Student: The target is an ArsR family transcriptional regulator: MAITTIMNEHERLSILHCLAAMNDYGTNNSIIQSVCAQFGNNMTMDKIGSHLHWLEEQGLLKLDNHESYTLAYLTQRGMDVEQGRATQPGVKRPGPR

The starting design is an antibody Fv: VH: QVQLVQSGAEVKKPGSSVKVSCKASGGTSNRYFVSWVRQAPGQGLEYLGWIFFYFGATKYNEKFKGRVTITADKSTSTAYMELSSLRSEDTAVYYCARDSPSGPLDLGSAYWGQGTMVTVSS VL: DVVMTQSPLSLPVTLGQPASISCRSSQSLLTSRGINFLYWFQQRPGQSPRRLIYKGSNRDSGVPDRFSGSGSGTDFTLKISRVEAEDVGVYYCMQSIADKPTFGQGTKLEIK

Folding the sequences together gives this model.
């Protein structure tokens, strides 16, 4: 498996972790970038955008796109993947509890 | 009944640093933002940055060019703001704030500390 | 940055009369879920700011019902139906939808 594929899987999981920590399971792309950096996943806003689009295509979150910011909200399936109750190829499986 | 209690007033010389503490009590969750805001005498409110306690993630107002560092100690429920390379223009009251423990998390600043006066003079 | 512009900056008001403060943002604060990420704060002389209104129009607990928030998108208003002496202070709007919160310049309310 290529290093970039492994990195993408970690980055996507950290996005799901960020959203799951919010009371309403959603936040904006700037907060996502800052939280993911704490996991060691330093992403450009372009890469955040690409991951958010990909995650929406898989049905793991929904986007609310605006001119200068993007809001993302977990779906039920996104929550299940984040918690390890479901699997998604392209997203790293969360560690054991 | 969230309460934010800040450290006491400080008098500093130009070029030094100050570290202000903000201890939260009355809450049961660490899933919240702590924001830092300052107010120079007779002026409006200026946002410095935030920390999300749960992950320790931070964001800073770039106006300060890396002079601001925000940290947290989850074991004591205390956030810290350190401002380095102090100038006379940094004389202000420094506030911490956090959102309500109930309802959606955001940077809405529902609860405020009492403020910490920092005076920078030679 | 999202720029928040308040008017007026100084607001002398007669006791018992209404007051109105305008806040305009450089970008829409309205989400597709119908929520406006706009907040109003009161700062009495010598005190910390106190939040009055969250998410555009919701009054915080303990805030008198003479305070109301209205508006959507880029234009918002804080109204005080009958000004009391304890309402003296500076009022700020703030947004929290973009990458960092920003405040308006403040509106100083005084009894004339």
């Amino acid at each position: 498996m290529a290093i970039t594929t492994i990195m993408n899987e970690h980055e996507r999981l950290s996005i799901l972790h960020c959203l799951a920590a919010m009371n309403d399971y959603g936040t904006n792309n700037s907060i996502i970038q800052s939280v993911c950096a704490q996991f060691g996943n330093n992403m450009t806003m372009d890469k955040i955008g690409s991951h958010l689009h990909w995650l929406e295509e898989q049905g793991l979150l929904k986007l609310d796109n605006h001119e200068s910011y993007t809001l993302a909200y977990l779906t039920q399936r996104g929550m299940d993947v984040e918690q390890g109750r479901a699997t998604q190829p392209g997203v790293k499986r969360p560690g054991p509890r | 009944q969230v309460q934010l209690v800040q450290s006491g007033a400080e008098v500093k010389k130009p070029g030094s640093s100050v570290k202000v503490s903000c201890k939260a009590s009355g809450g049961t969750s660490n899933r919240y933002f702590v924001s830092w805001v300052r107010q120079a005498p007779g002026q409006g409110l200026e946002y410095l940055g935030w920390i999300f306690f749960y992950f320790g993630a931070t964001k800073y107002n770039e106006k300060f060019k890396g002079r601001v560092t925000i940290t947290a100690d989850k074991s004591t429920s205390t956030a810290y703001m350190e401002l380095s390379s102090l100038r006379s223009e940094d004389t202000a009251v420094y506030y911490c704030a956090r959102d309500s423990p109930s309802g959606p998390l955001d940077l809405g600043s529902a609860y405020w500390g009492q403020g910490t006066m920092v005076t920078v003079s030679s | 940055d999202v720029v928040m512009t308040q008017s007026p900056l100084s607001l002398p008001v007669t006791l018992g009369q209404p007051a109105s403060i305008s806040c305009r943002s450089s970008q829409s604060l309205l989400t597709s879920r119908g929520i406006n990420f706009l907040y109003w704060f009161q700062q009495r002389p010598g005190q910390s700011p106190r939040r009055l209104i969250y998410k555009g129009s919701n009054r915080d607990s303990g805030v008198p019902d003479r305070f109301s928030g209205s508006g959507s998108g880029t234009d918002f208003t804080l109204k005080i139906s009958r000004v009391e002496a304890e309402d003296v202070g500076v009022y700020y709007c703030m947004q929290s939808i973009a990458d960092k919160p920003t405040f308006g310049q403040g509106t100083k309310l005084e009894i004339k």

How does it sit?

Tutor: The structures and binding outcomes here are all computed, not measured. Numbering runs sequentially along each chain. Heavy-chain F33, W50, F52, Y54 and F55 cover a largely hydrophobic helical patch that includes target A21, M22, I31, V35 and F39. The third heavy-chain loop meets target N23 and D24, while the light chain lies mainly against strands carrying target D64, Y69, L71 and Y73.

Student: What does heavy-chain N30->S/S102->D do?

Tutor: The pair comes out ahead in the prediction and becomes the running best. Neither position holds a steady target contact before or after, so the contacts don't explain the gain, and neither swap can be credited alone.

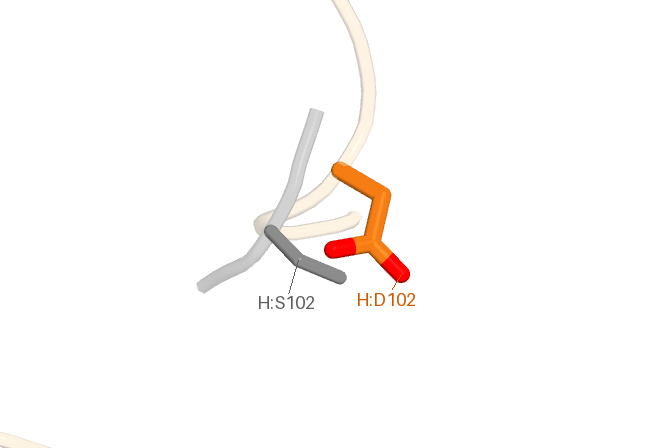
Heavy-chain S102->D, with the old side chain gray and the new one orange; target residues, blue in close-ups, are too distant to appear here. In every panel, a dashed line is a polar contact in that particular model; the description keeps to bonds found in a majority of the models.

Student: And light-chain L30->T?

Tutor: Predicted affinity decreases, so leucine stays. Both side chains only graze target H66 from the first light-chain loop. Light-chain I97 gains packing against that histidine, which leaves the decline unexplained.

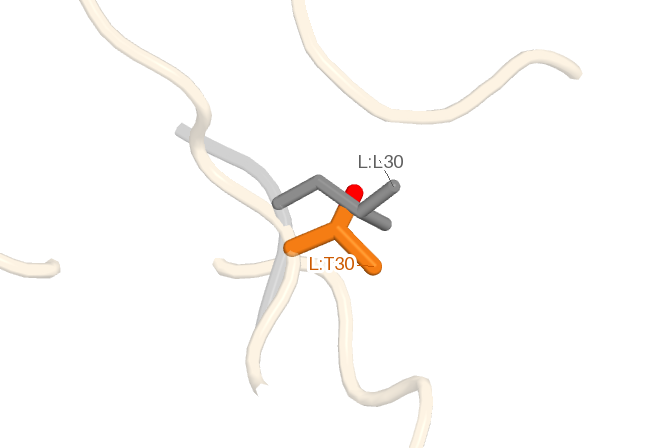
Light-chain L30->T, with no target residue near enough to draw.

Student: What about heavy-chain F55->Y, in the second loop?

Tutor: It is expected to be a weaker binder than the running best. Either ring rests against target A21, V35 and F39. The added hydroxyl may be costly to bury among these nonpolar side chains.

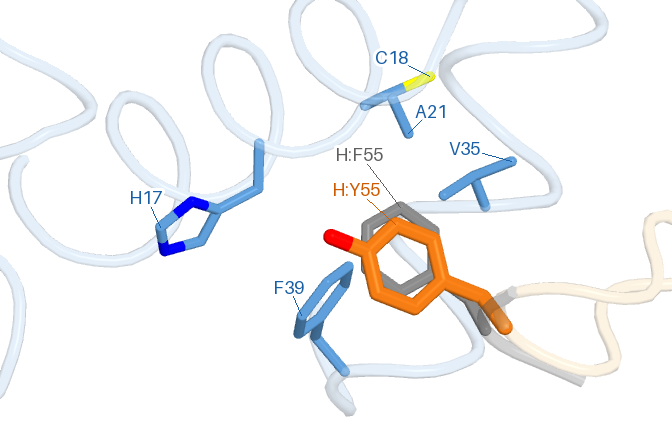
Heavy-chain F55->Y beside target H17, C18, A21, V35 and F39.

Student: How does light-chain D99->F fare?

Tutor: It is predicted to be tolerated, with no real change, and is not kept. Both residues just brush target S30. A backbone hydrogen bond to target N23 shifts from heavy-chain G103 to P101, and heavy-chain L105 loses its packing there.

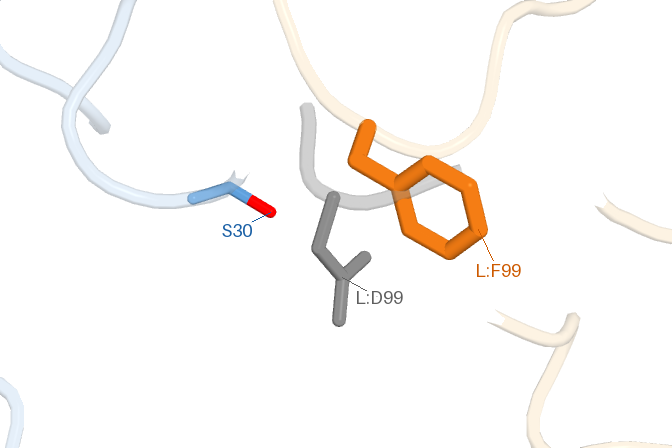
Light-chain D99->F beside target S30.

Student: And heavy-chain F55->H/light-chain D99->N?

Tutor: That step comes out far behind in the prediction. No reliable pose emerges, so the new contacts are unknown. A polar histidine may suit target A21, V35 and F39 poorly, but its effect cannot be separated from the swap near target S30.

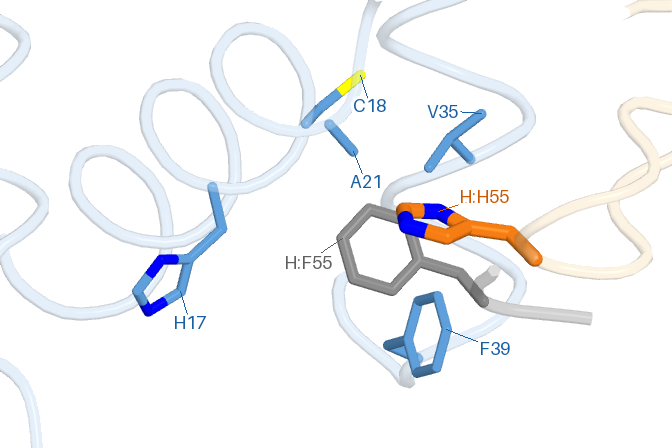
Heavy-chain F55->H with target H17, C18, A21, V35 and F39.

Student: What happens with light-chain R33->Y?

Tutor: Predicted affinity decreases sharply. Both residues lie against target Y73, so the contacts alone don't say why. Perhaps arginine's positive charge favors that aromatic ring in a way tyrosine cannot match.

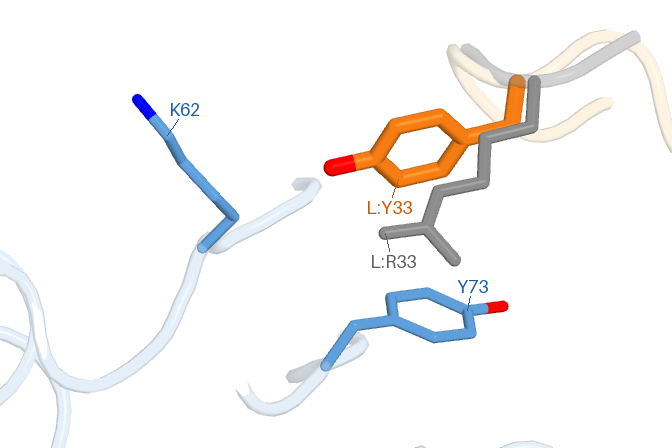
Light-chain R33->Y near target K62 and Y73, with the old binder laid onto the new pose.

Student: And heavy-chain W50->Y?

Tutor: This swap is predicted to be advantageous and joins the running best. Tryptophan leans on target I31 and S34, whereas tyrosine hydrogen-bonds to that serine. Heavy-chain A57 also gains packing on target S34, and heavy-chain K59 a hydrogen bond to target Q33. A smaller ring with a hydroxyl seems to suit this polar part of the helix.

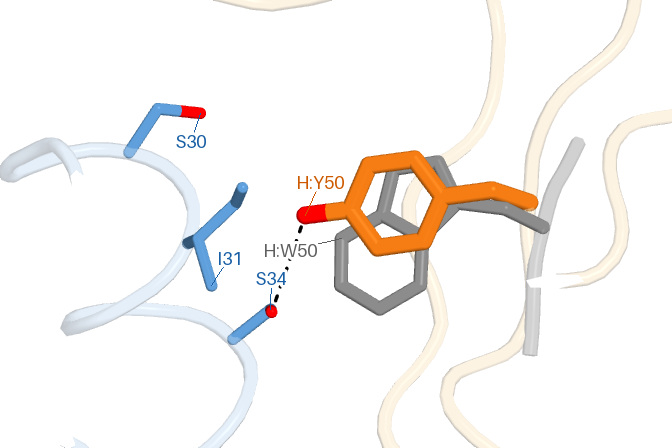
Heavy-chain W50->Y beside target S30, I31 and S34.

Student: What does heavy-chain F52->L do?

Tutor: It is far inferior by the score. Phenylalanine presses against target A21 and M22, while leucine only skims target M22 and V35. Heavy-chain Y50 also loses its hydrogen bond, and heavy-chain Y54 and L105 lose packing on target A21 and N23, respectively. The ring probably helps seat the surrounding loops.

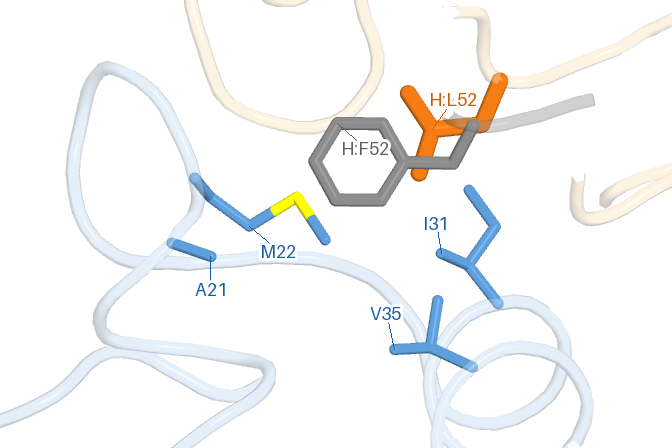
Heavy-chain F52->L among target A21, M22, I31 and V35.

Student: How about heavy-chain R31->E?

Tutor: It is expected to be a much weaker binder. In the running best, this first-loop arginine only lightly touches target A20 and A21, yet with glutamate the complex cannot be placed confidently. The charge reversal may matter, but such faint contacts don't establish a cause.

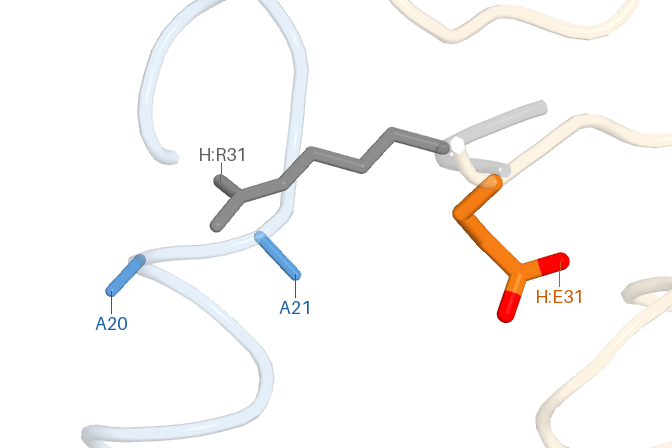
Heavy-chain R31->E near target A20 and A21.

Student: And heavy-chain Y50->T?

Tutor: That is predicted to be very damaging. The hydrogen bond to target S34 goes, and threonine finds no lasting contact, presumably because it is too short. Hydrogen bonds from heavy-chain K59 to target Q33 and from the light-chain I97 backbone to target N28 disappear too.

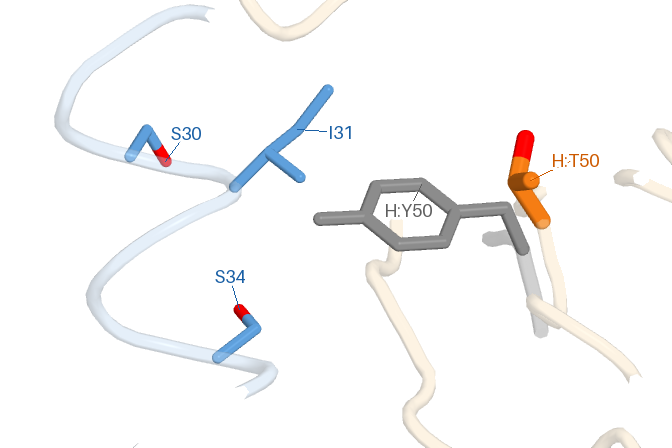
Heavy-chain Y50->T with target S30, I31 and S34.

Student: What about heavy-chain Y50->F?

Tutor: It comes out behind in the prediction. Phenylalanine settles against target I31 but cannot hydrogen-bond to target S34, which pairs with the heavy-chain T58 backbone instead. Since only the hydroxyl is removed, that group appears to contribute.

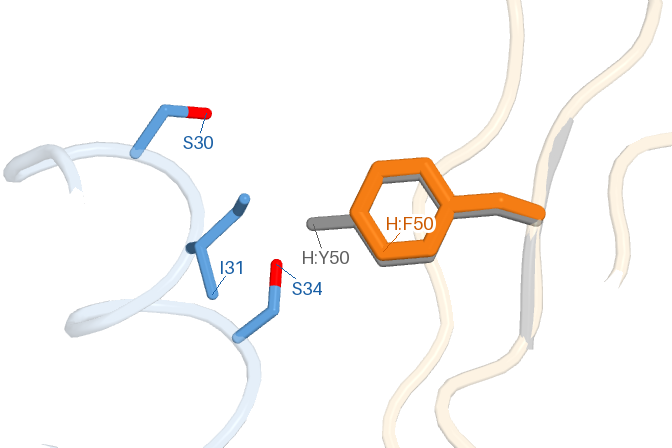
Heavy-chain Y50->F with target S30, I31 and S34.

Student: How does heavy-chain A57->Q fare?

Tutor: Predicted affinity decreases greatly. Alanine fits against target S34 and V35, while glutamine yields no trustworthy pose. There is probably too little room beside the helix for a long polar side chain.

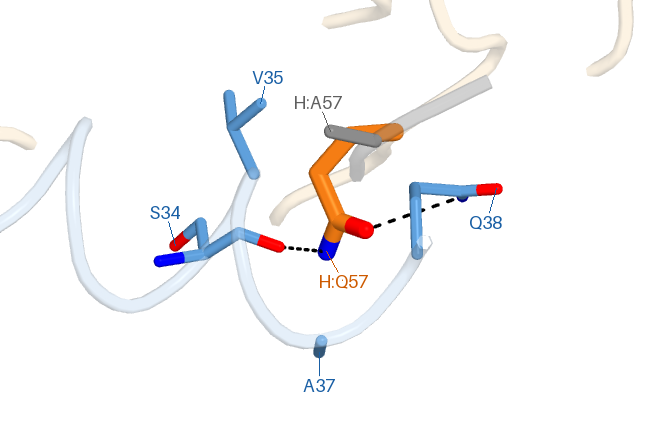
Heavy-chain A57->Q beside target S34, V35, A37 and Q38.

Student: And heavy-chain Y50->L?

Tutor: It is inferior by the score, so tyrosine stays. Like phenylalanine, leucine contacts target I31 and leaves target S34 to the heavy-chain T58 backbone. Both cost less than threonine, suggesting that hydrophobic packing partly makes up for tyrosine's hydrogen bond.

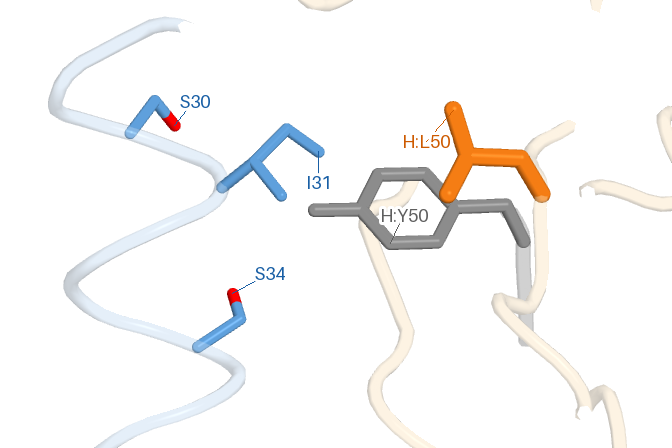
Heavy-chain Y50->L with target S30, I31 and S34.

Student: What does light-chain A98->I do, in the third loop?

Tutor: Predicted affinity increases, and this becomes the running best. Alanine contacts target Y69, while isoleucine reaches target S68 as well. The larger nonpolar surface apparently outweighs a lost hydrogen bond between the light-chain S28 backbone and target Y69.

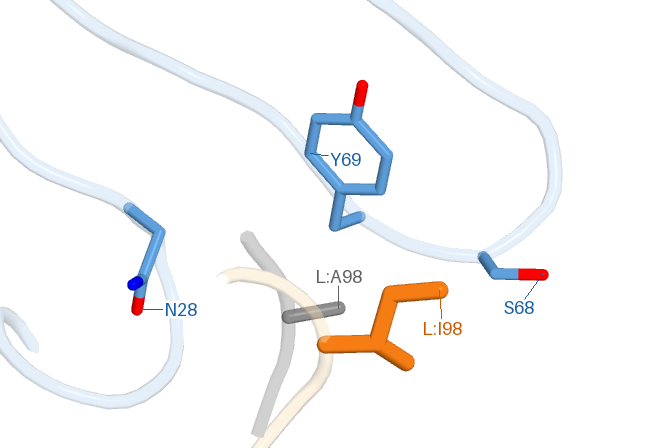
Light-chain A98->I beside target N28, S68 and Y69.

Student: And light-chain I98->T?

Tutor: It comes out far behind in the prediction. Threonine gives up target S68 and Y69 and scarcely reaches target N28. Light-chain D99 gains packing on target S30, but heavy-chain F55, heavy-chain L107 and light-chain I97 lose theirs on target H17, I31 and L71, respectively. A polar residue here may unsettle the wider fit.

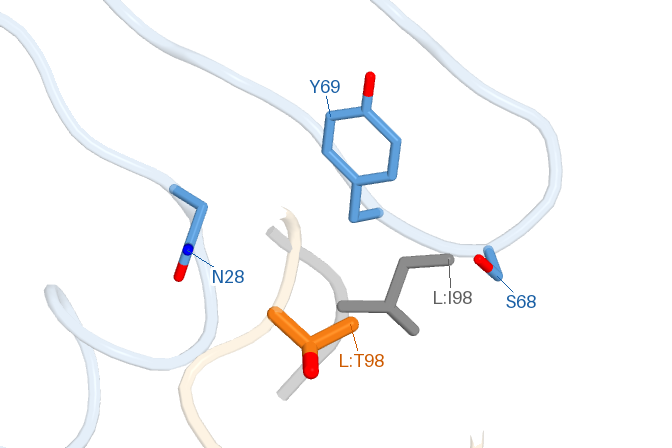
Light-chain I98->T beside target N28, S68 and Y69.

Student: What about light-chain S96->N?

Tutor: This step is predicted to be damaging and is dropped. Serine grazes target N28, and asparagine has no stable contact. Light-chain D99 again gains packing on target S30, while heavy-chain L107 loses target I31, and light-chain I97 and I98 lose target L71 and S68. The extra bulk may displace the loop.

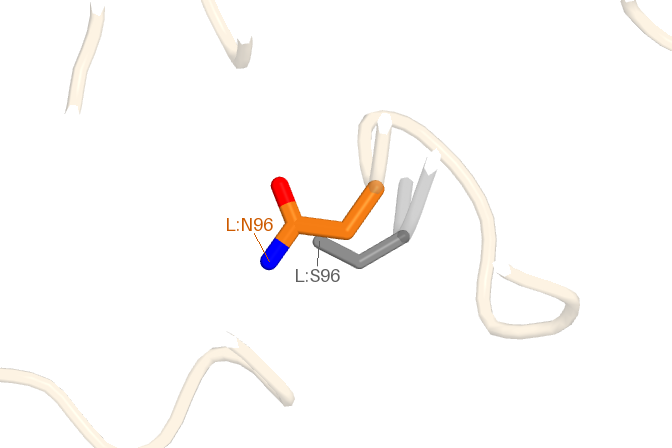
Light-chain S96->N, with no target residue near enough to draw.

Student: Which design is best overall?

Tutor: The one carrying heavy-chain N30->S/W50->Y/S102->D and light-chain A98->I. Its modelled interface is confident, and it is expected to be a much stronger binder than the start: VH: QVQLVQSGAEVKKPGSSVKVSCKASGGTSSRYFVSWVRQAPGQGLEYLGYIFFYFGATKYNEKFKGRVTITADKSTSTAYMELSSLRSEDTAVYYCARDSPDGPLDLGSAYWGQGTMVTVSS VL: DVVMTQSPLSLPVTLGQPASISCRSSQSLLTSRGINFLYWFQQRPGQSPRRLIYKGSNRDSGVPDRFSGSGSGTDFTLKISRVEAEDVGVYYCMQSIIDKPTFGQGTKLEIK

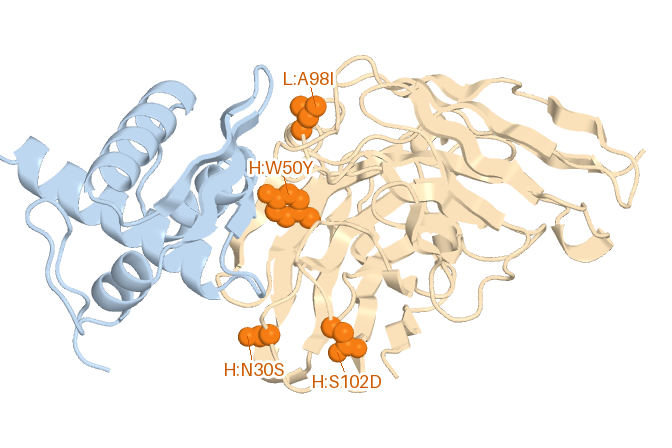
The whole final complex, target pale blue and binder pale orange, with side chains that differ from the start as orange spheres.

Student: So what does this target want from a binder?

Tutor: The predictions favor nonpolar rings at heavy-chain 52 and 55, covering target A21, M22, V35 and F39. Beside target S34, they favor a hydrogen-bonding tyrosine at heavy-chain 50 and a small residue at heavy-chain 57. On the light chain, they prefer isoleucine at 98 against target S68 and Y69, and arginine at 33 against target Y73.

They argue against adding polarity at heavy-chain 55 or light-chain 98, shrinking heavy-chain Y50 or F52, enlarging heavy-chain A57 or light-chain S96, and reversing the charge of heavy-chain R31.